# Tuning a minibinder against a DUF2845 protein

The target is a DUF2845 domain-containing protein from Mucilaginibacter.

Target sequence: MKKYFFSTLMLLLVMASVASAQTKIDKYCQVLVGNNNYTLYLKKSSAKISFGDRKELFAPKDTTIFQQLKKVNSLTTETDVLNYMSQLGWSVVNIHAITNKWEVIYFKKEFDRSEFAQ

Starting binder sequence: MKVVEEILKEYEKMNENTNVEEAKKLFRLFEEAEKQIDSKKQAKLYKYANYALDYIEKNIVTHDFNGDPIDVDGIKILTKLFLKEAAKQ

Structure prediction before any mutation:
């Protein structure tokens, strides 16, 4: 009896680990940040968050996440964007300079898969 | 300045169907205009050229990188602001 206890426990731990990994999913977004002096004359956002074109690829069941994240669009500095996104639990993956005035910051966050529509 | 006349012609052509290539052309015209403007003697004109440059570039970048549409109305507002100031010179 005891000779199978350790093997059975190891198998259960492996199966639990595999199941847990399959229940998590990383989601990504990006924030364009750059010069915004035109806001003195235009009522346009300075930063720009994007979730991609294909809505099924970023479809949270709780849609209030969009309203939270879109508040980043009112921020004017890279540091404010970083700190705000960090406050919401998003981590920087990469920063990509597009021009000498514009950059894109890639963010990710781990979710339970059940938080997103299938 | 000749470049102002070219900007006016592009401004008059702009409509809801203006594409990114037309925005890129307008950007180049504003780059040329900025080089010809004396930033100390024509400070307002220089400022408004830079407003247009910054916003047009944002639209080009968001279009080319994310597929976002060009905000023609916003570009026209800033271009008109520049053209009105240029007419005072």
């Amino acid at each position: 009896m005891k000779k199978y206890f350790f093997s059975t426990l190891m198998l259960l731990l492996v199966m639990a680990s595999v199941a847990s990994a399959q229940t998590k999913i990383d989601k990504y977004c990006q924030v364009l940040v750059g010069n915004n002096n035109y806001t003195l004359y235009l009522k346009k956002s300075s930063a720009k968050i994007s979730f991609g074109d294909r809505k099924e690829l970023f479809a949270p069941k709780d849609t209030t996440i969009f309203q939270q994240l879109k508040k980043v669009n009112s921020l004017t500095t890279e540091t404010d964007v970083l700190n705000y996104m960090s406050q919401l639990g998003w981590s920087v993956v990469n920063i990509h300079a597009i021009t000498n005035k514009w950059e894109v910051i890639y963010f990710k966050k781990e979710f339970d898969r059940s938080e997103f529509a299938q | 300045m000749k470049v102002v006349e070219e900007i006016l012609k592009e401004y008059e052509k702009m409509n809801e169907n203006t594409n990114v290539e037309e925005a890129k052309k307008l950007f180049r015209l504003f780059e040329e205009a900025e080089k010809q403007i004396d930033s100390k003697k024509q400070a307002k004109l220089y400022k408004y050229a830079n407003y247009a440059l910054d916003y047009i570039e944002k639209n080009i970048v968001t279009h080319d990188f994310n597929g976002d549409p060009i905000d023609v109305d916003g570009i026209k507002i800033l271009t008109k602001l520049f053209l009105k100031e240029a007419a005072k010179q």

All structures and outcomes here are predictions from a model, untested by experiment.

## D54A/E57A

The first design, D54A/E57A, is predicted to bind much more weakly than the starting binder, our initial reference. Both positions lie on the binder's third helix. D54 forms a salt bridge with target K101 and rests against target N35 and Y38, while E57 lies against target T99 and W102.

Alanine has neither the charge nor the reach of these acids, which may be why the model can no longer place the binder reliably. The cost of each change alone is unknown.

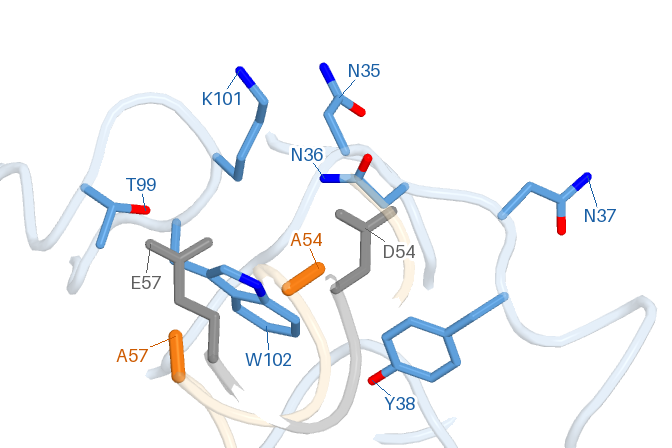
D54A/E57A near target Y38, T99, K101 and W102, with old side chains in gray, new ones in orange and target residues in blue. In every panel, a dashed line is a polar contact in that particular model; the text follows the consensus of the predictions, so the two can differ.

## Y51D

Y51D, also on helix 3, is predicted to weaken binding. The original tyrosine nestles against target N37, Y38 and Y41, a largely aromatic patch. A short, charged aspartate is probably a poor substitute for a broad ring here, although the new complex is too uncertain to show where it goes.

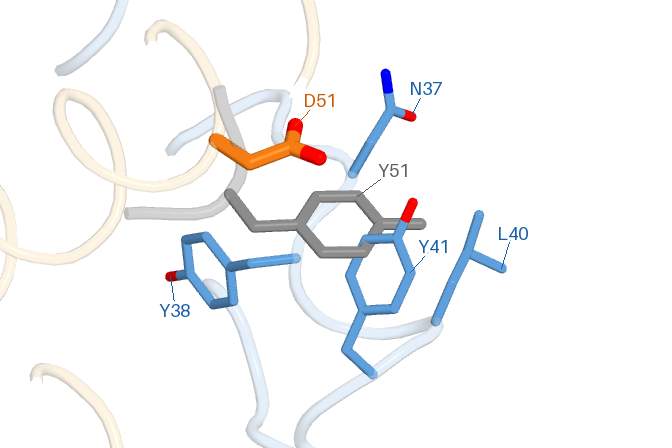
Y51D beside target N37, Y38 and Y41.

## Y55F

Predicted binding is essentially unchanged by Y55F, which removes a hydroxyl group from helix 3. Phenylalanine keeps the tyrosine's contacts with target Y38, L42 and K44, suggesting that the hydroxyl contributes little. Elsewhere, binder T62 meets target L32 and binder L78 meets target Y41, with no evident net benefit. The starting binder remains the reference.

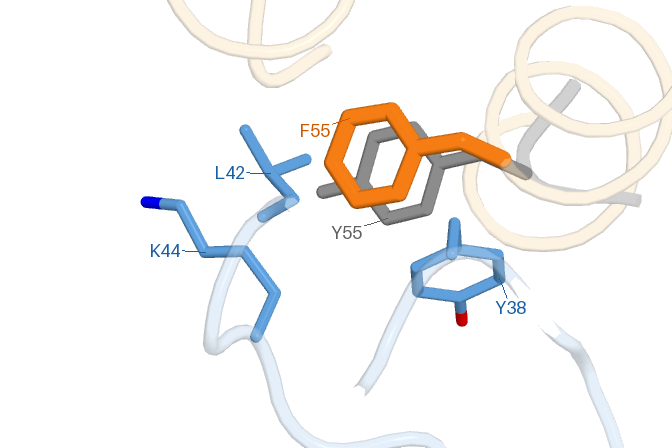
Y55F with target Y38, L42 and K44.

## Y55F/F65I

The combination Y55F/F65I is predicted to be very harmful. In the reference, F65 sits at the end of helix 3 against target Q30, I98 and V104. The variant has no dependable binding arrangement. Since Y55F alone appears harmless, F65I is the likely cause. Isoleucine is hydrophobic too, but its smaller, branched shape may not cover this surface as a flat ring does.

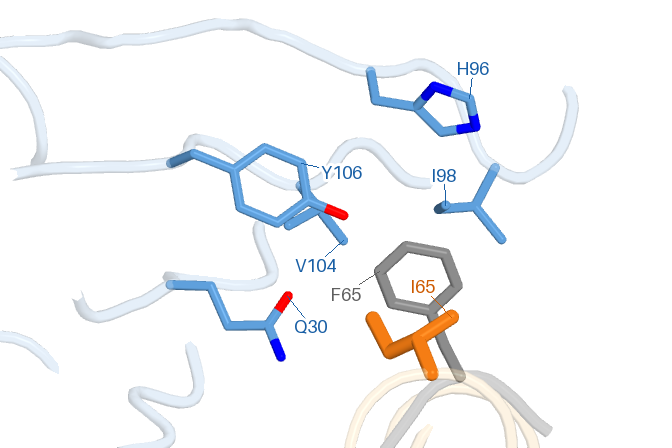
F65I among target Q30, I98 and V104.

## F65K/L78I

With F65K/L78I, predicted binding is far weaker. Lysine puts a charge where the ring lay against target I98 and V104. On helix 4, L78I moves the branch point of a side chain that touches target Y38 and L42. Either could spoil a hydrophobic fit, and the model offers no trustworthy complex to help tell them apart.

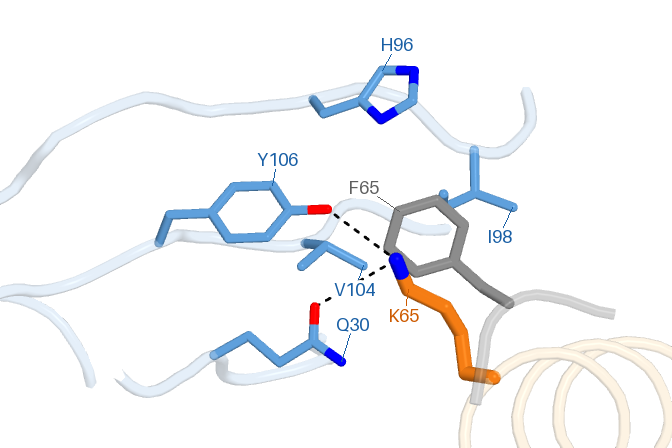
F65K near target Q30, I98 and V104.

## Y55F/L81V

Y55F/L81V is predicted to weaken binding sharply, and the binder's placement becomes uncertain. L81, on helix 4, leans on target Y41 in the reference. Given that Y55F is tolerated alone, suspicion falls on the valine. It may be too short to reach the target's ring, and it also favors a helix less than leucine does.

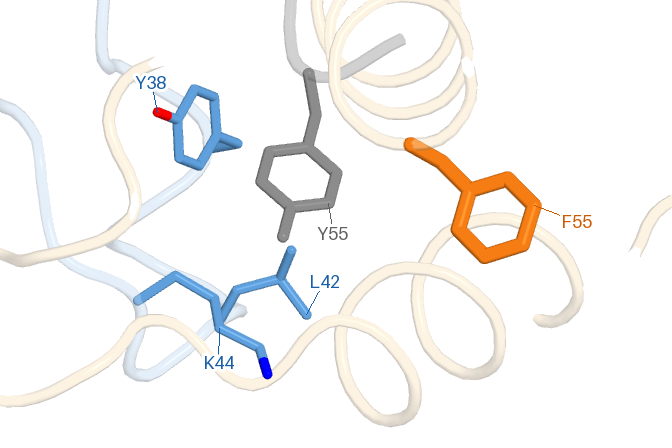
Y55F overlaid on the reference pose, with target Y38, L42 and K44.

## F65Y/D71W

Predicted binding is also much weaker for F65Y/D71W. Tyrosine adds a polar hydroxyl to the ring beside target I98 and V104. Tryptophan replaces an aspartate in the binder's loop, removing the charge that pairs with target K44. No clear complex emerges, and because the changes come together, we cannot say whether tyrosine alone would be acceptable.

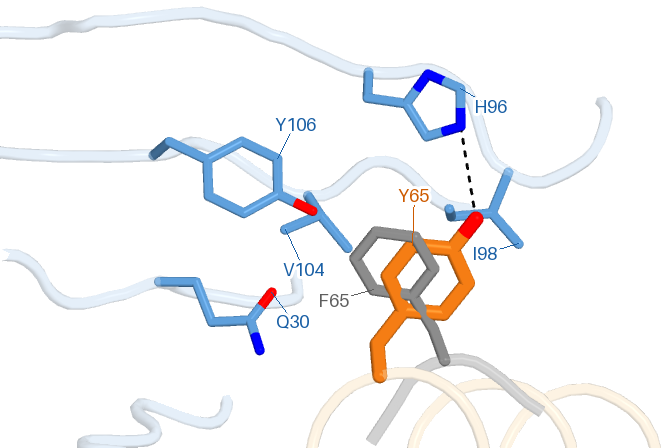
F65Y alongside target Q30, I98 and V104.

## E57D

E57D is predicted to be harmful. It keeps the negative charge but shortens the side chain that lies along target T99 and W102 by one carbon. The variant's contacts cannot be read reliably, but the result suggests that charge is not enough here. Glutamate's reach, or its greater preference for a helix, may matter.

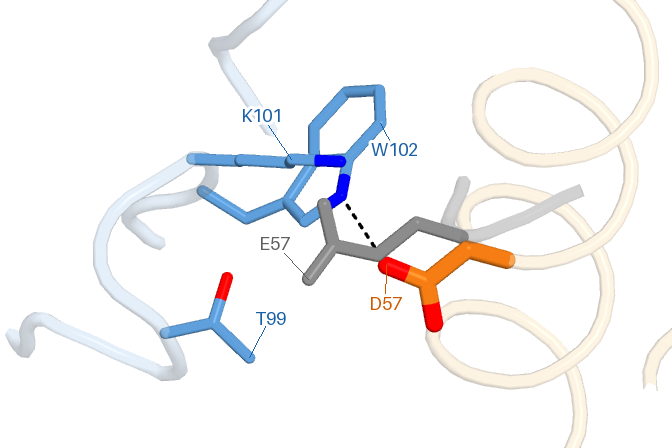
E57D next to target T99, K101 and W102.

## Y55I/L81F

The Y55I/L81F design is expected to bind far more weakly. Binder position 55 loses the ring that touches target Y38, L42 and K44, while position 81 gains a ring where leucine met target Y41. Both new residues are hydrophobic, so a mismatch in shape is plausible. With no settled complex, it cannot be traced to either site.

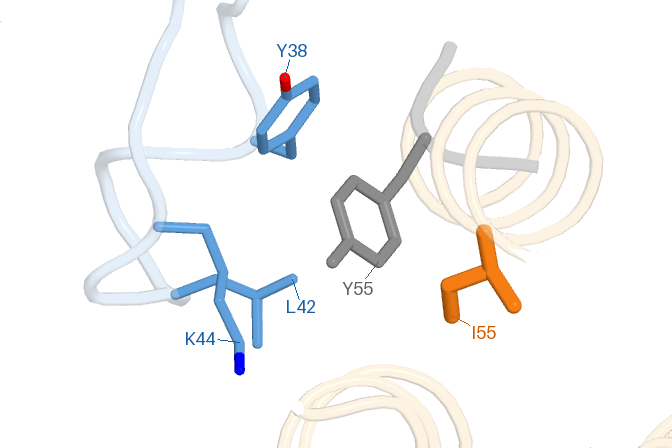
Y55I superimposed on the reference pose beside target Y38, L42 and K44.

## Y51W/L81I

Y51W/L81I is predicted to do considerable harm, leaving the binding geometry unresolved. Both original side chains touch target Y41, and binder Y51 also meets target N37 and Y38. The larger tryptophan might crowd this target loop, or isoleucine might fit it less well than leucine. Neither change is tested alone.

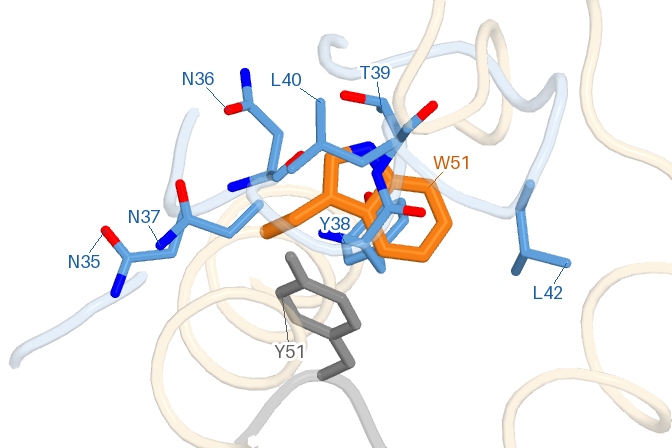
Y51W laid onto the reference pose near target N37, Y38 and L40.

## K58Y/D68E

K58Y/D68E is predicted to strengthen binding greatly. On helix 3, the old lysine hydrogen-bonds to target Y38 and the backbone of target S45, and touches target W102. Tyrosine trades those hydrogen bonds for broad contact with target L40, K43, S45 and W102. In the binder's loop, D68 only grazes target K48, whereas the longer glutamate lies against it and forms a salt bridge.

The surrounding interface adjusts too. Binder E57 gains a hydrogen bond to target T99, binder V61 reaches target W102, and binder F65 meets target V31. Meanwhile, binder Y51 leaves target N37, and binder Y55 leaves target Y38 and K44.

A ring that fills space and an acid with more reach could both contribute, but their effects cannot be separated. This design becomes the reference.

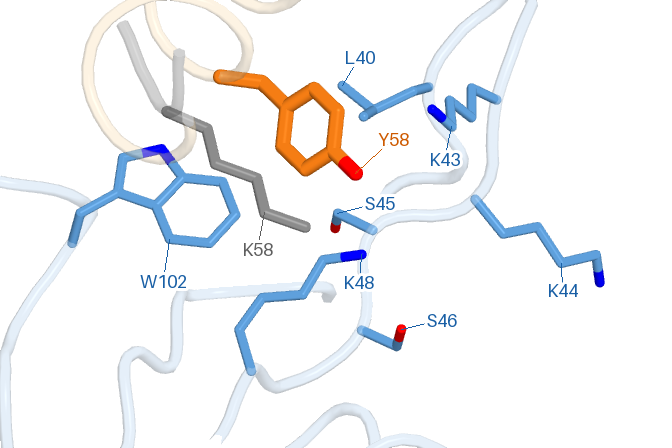
K58Y among target L40, K43, S45 and W102.

## T62I/E68A

Against the new reference, T62I/E68A has much weaker predicted binding. T62, on helix 3, only brushes target L32 and K48, and isoleucine adds bulk there. Alanine at binder position 68 removes the acid that pairs with target K48. Crowding, lost contact or both may be responsible, as the model finds no convincing way to seat this variant.

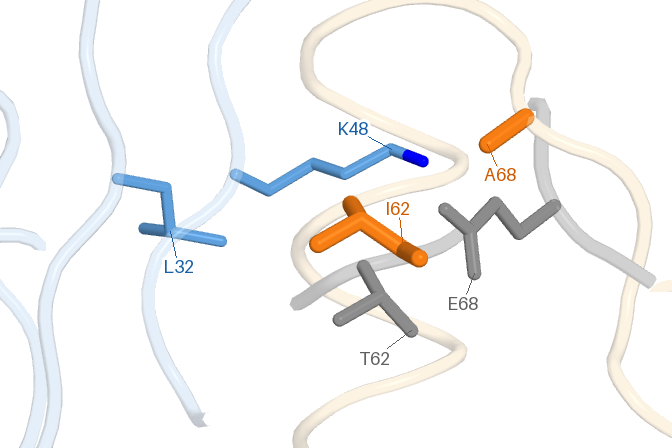
T62I/E68A with target L32 and K48.

## D64L

D64L is predicted to weaken binding severely, with no well-defined complex. Contacts do not explain this, because this helix 3 aspartate has no consistent partner on the target. It may instead support the binder's own structure near the end of the helix.

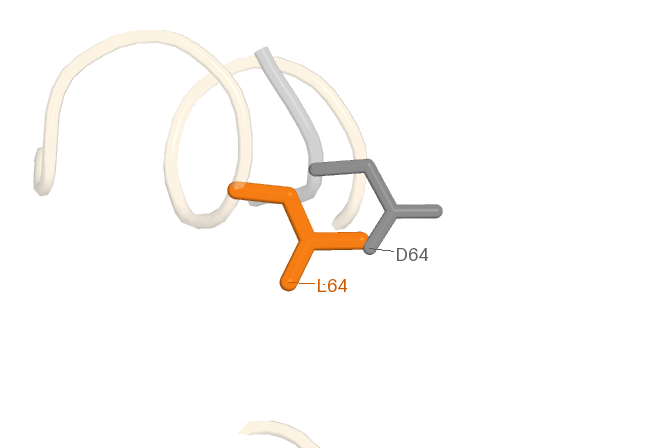
D64L, with no target residue close enough to draw.

## E57D/L81V

For E57D/L81V, predicted binding is far weaker and the binder's position is again unclear. Shortening E57 could disrupt its hydrogen bond to target T99 and its contact with target W102. L81 no longer touches the target consistently in this reference, so any cost from valine may be indirect. Both changes appear in earlier unfavorable designs, and their shares here are unknown.

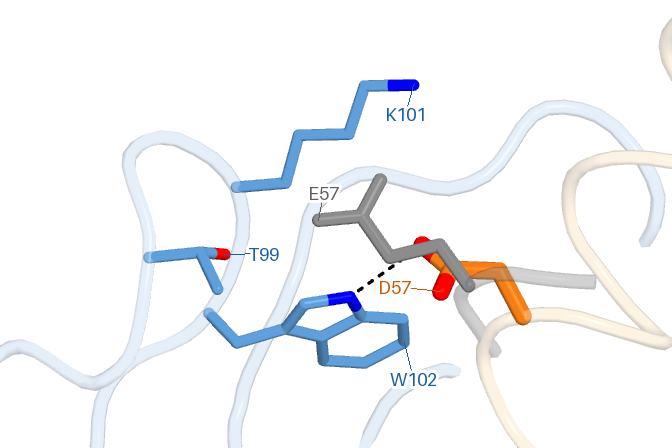
E57D near target T99, K101 and W102.

## Y55E

Y55E is predicted to be helpful. In the current reference, the tyrosine rests against target L40 and K43. Glutamate instead forms a salt bridge with K43, and binder D71 pairs with that same lysine. Binder E68 loses its salt bridge to target K48, though it stays in contact.

The gain probably comes from placing complementary charge around target K43. Whether it would also occur without K58Y/D68E is untested. Y55E is carried forward into the reference.

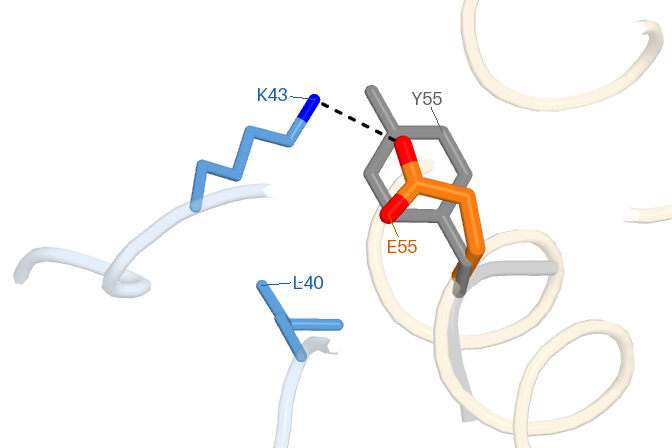
Y55E beside target L40 and K43.

## F65E

F65E makes predicted binding much weaker. The reference phenylalanine now spreads across the target's strands, touching Q30, V31, L32, K48, I49, S50 and V104. Glutamate yields no reliable complex. It lacks the ring's flat surface, and burying its charge among these partly hydrophobic neighbors is probably costly, even with a target lysine nearby.

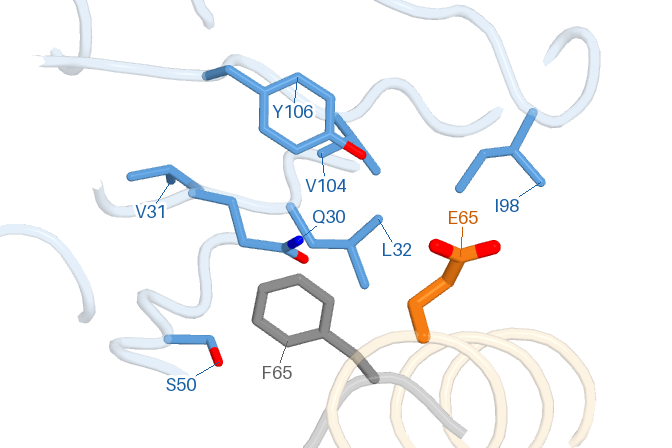
F65E among target Q30, V31, L32, S50 and V104.

## T62V

T62V is predicted to be harmless, with no clear gain. Valine is about the size of threonine and keeps its contact with target K48, so the hydroxyl seems dispensable. The salt bridge between binder E68 and target K48 returns, hinting that this pairing alone is not decisive. The reference keeps T62.

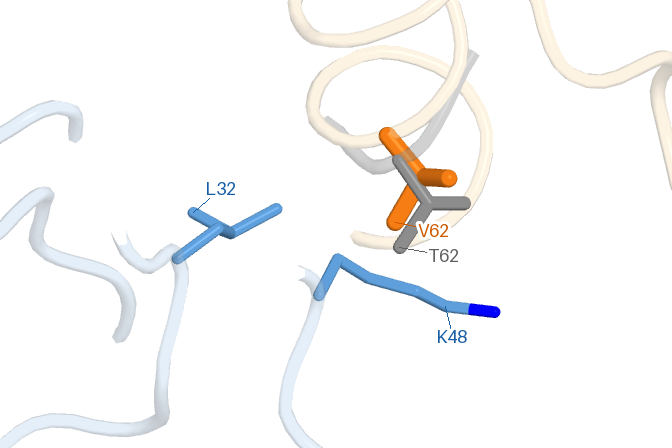
T62V next to target L32 and K48.

## D54T/N66E

D54T/N66E is predicted to weaken binding substantially. Threonine replaces the salt bridge to target K101 with a hydrogen bond and touches target Y38. In the binder's loop, N66 only skims target K48 and I49, while glutamate sits against target S50 and hydrogen-bonds to it. Binder Y58 also gains a hydrogen bond to the backbone of target S46, and binder T62 meets target L32.

These added contacts do not translate into a better design. Losing the charge pair, or partly burying a new acid, may outweigh them, but neither effect is isolated.

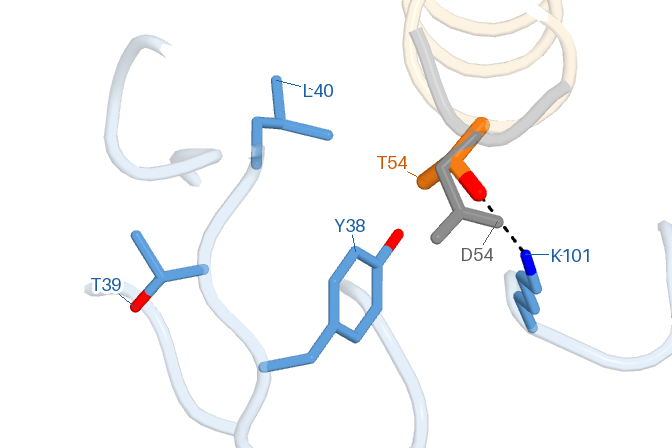
D54T with target Y38 and K101.

## The final design: Y55E/K58Y/D68E

The best design overall carries Y55E/K58Y/D68E. Its predicted binding is far stronger than that of the starting binder, and its interface is modelled with confidence.

Final binder sequence: MKVVEEILKEYEKMNENTNVEEAKKLFRLFEEAEKQIDSKKQAKLYKYANYALDEIEYNIVTHDFNGEPIDVDGIKILTKLFLKEAAKQ

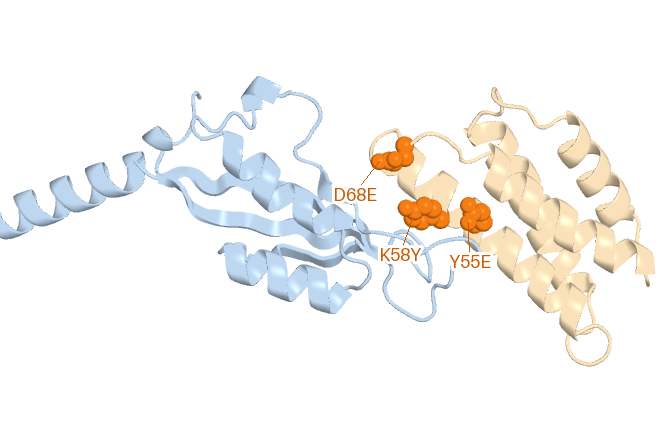
The final complex, with the target in pale blue, the binder in pale orange and the Y55E/K58Y/D68E side chains as orange spheres.

## What this target wants from a binder

The predictions favor an interface carried by helix 3, with aromatic and hydrophobic side chains at its center. Binder F65 covers the target's strands around V31, L32 and V104, and every design that replaces it fares much worse. Binder Y58, introduced together with E68, lies between target W102 and the target loop bearing L40, K43 and S45. Binder V61, never varied, meets target L32, I98 and W102.

Around this center, the predictions favor acids facing the target's lysines: binder D54 with target K101, binder E55 and D71 with target K43, and binder E68 beside target K48. Binder position 57 does better with glutamate than aspartate against target T99 and W102, while position 62 accepts threonine or valine. The ring of binder Y51 and the hydrophobic I77 and L78 on helix 4 together cover target Y41 and L42.

The predictions argue against putting a charge or a smaller branched side chain at binder position 65, exchanging Y51 for aspartate, or shortening E57. Replacing D54 or L81 also looks risky, although that evidence comes from paired changes. Even D64, with no steady target partner, is best kept rather than changed to leucine.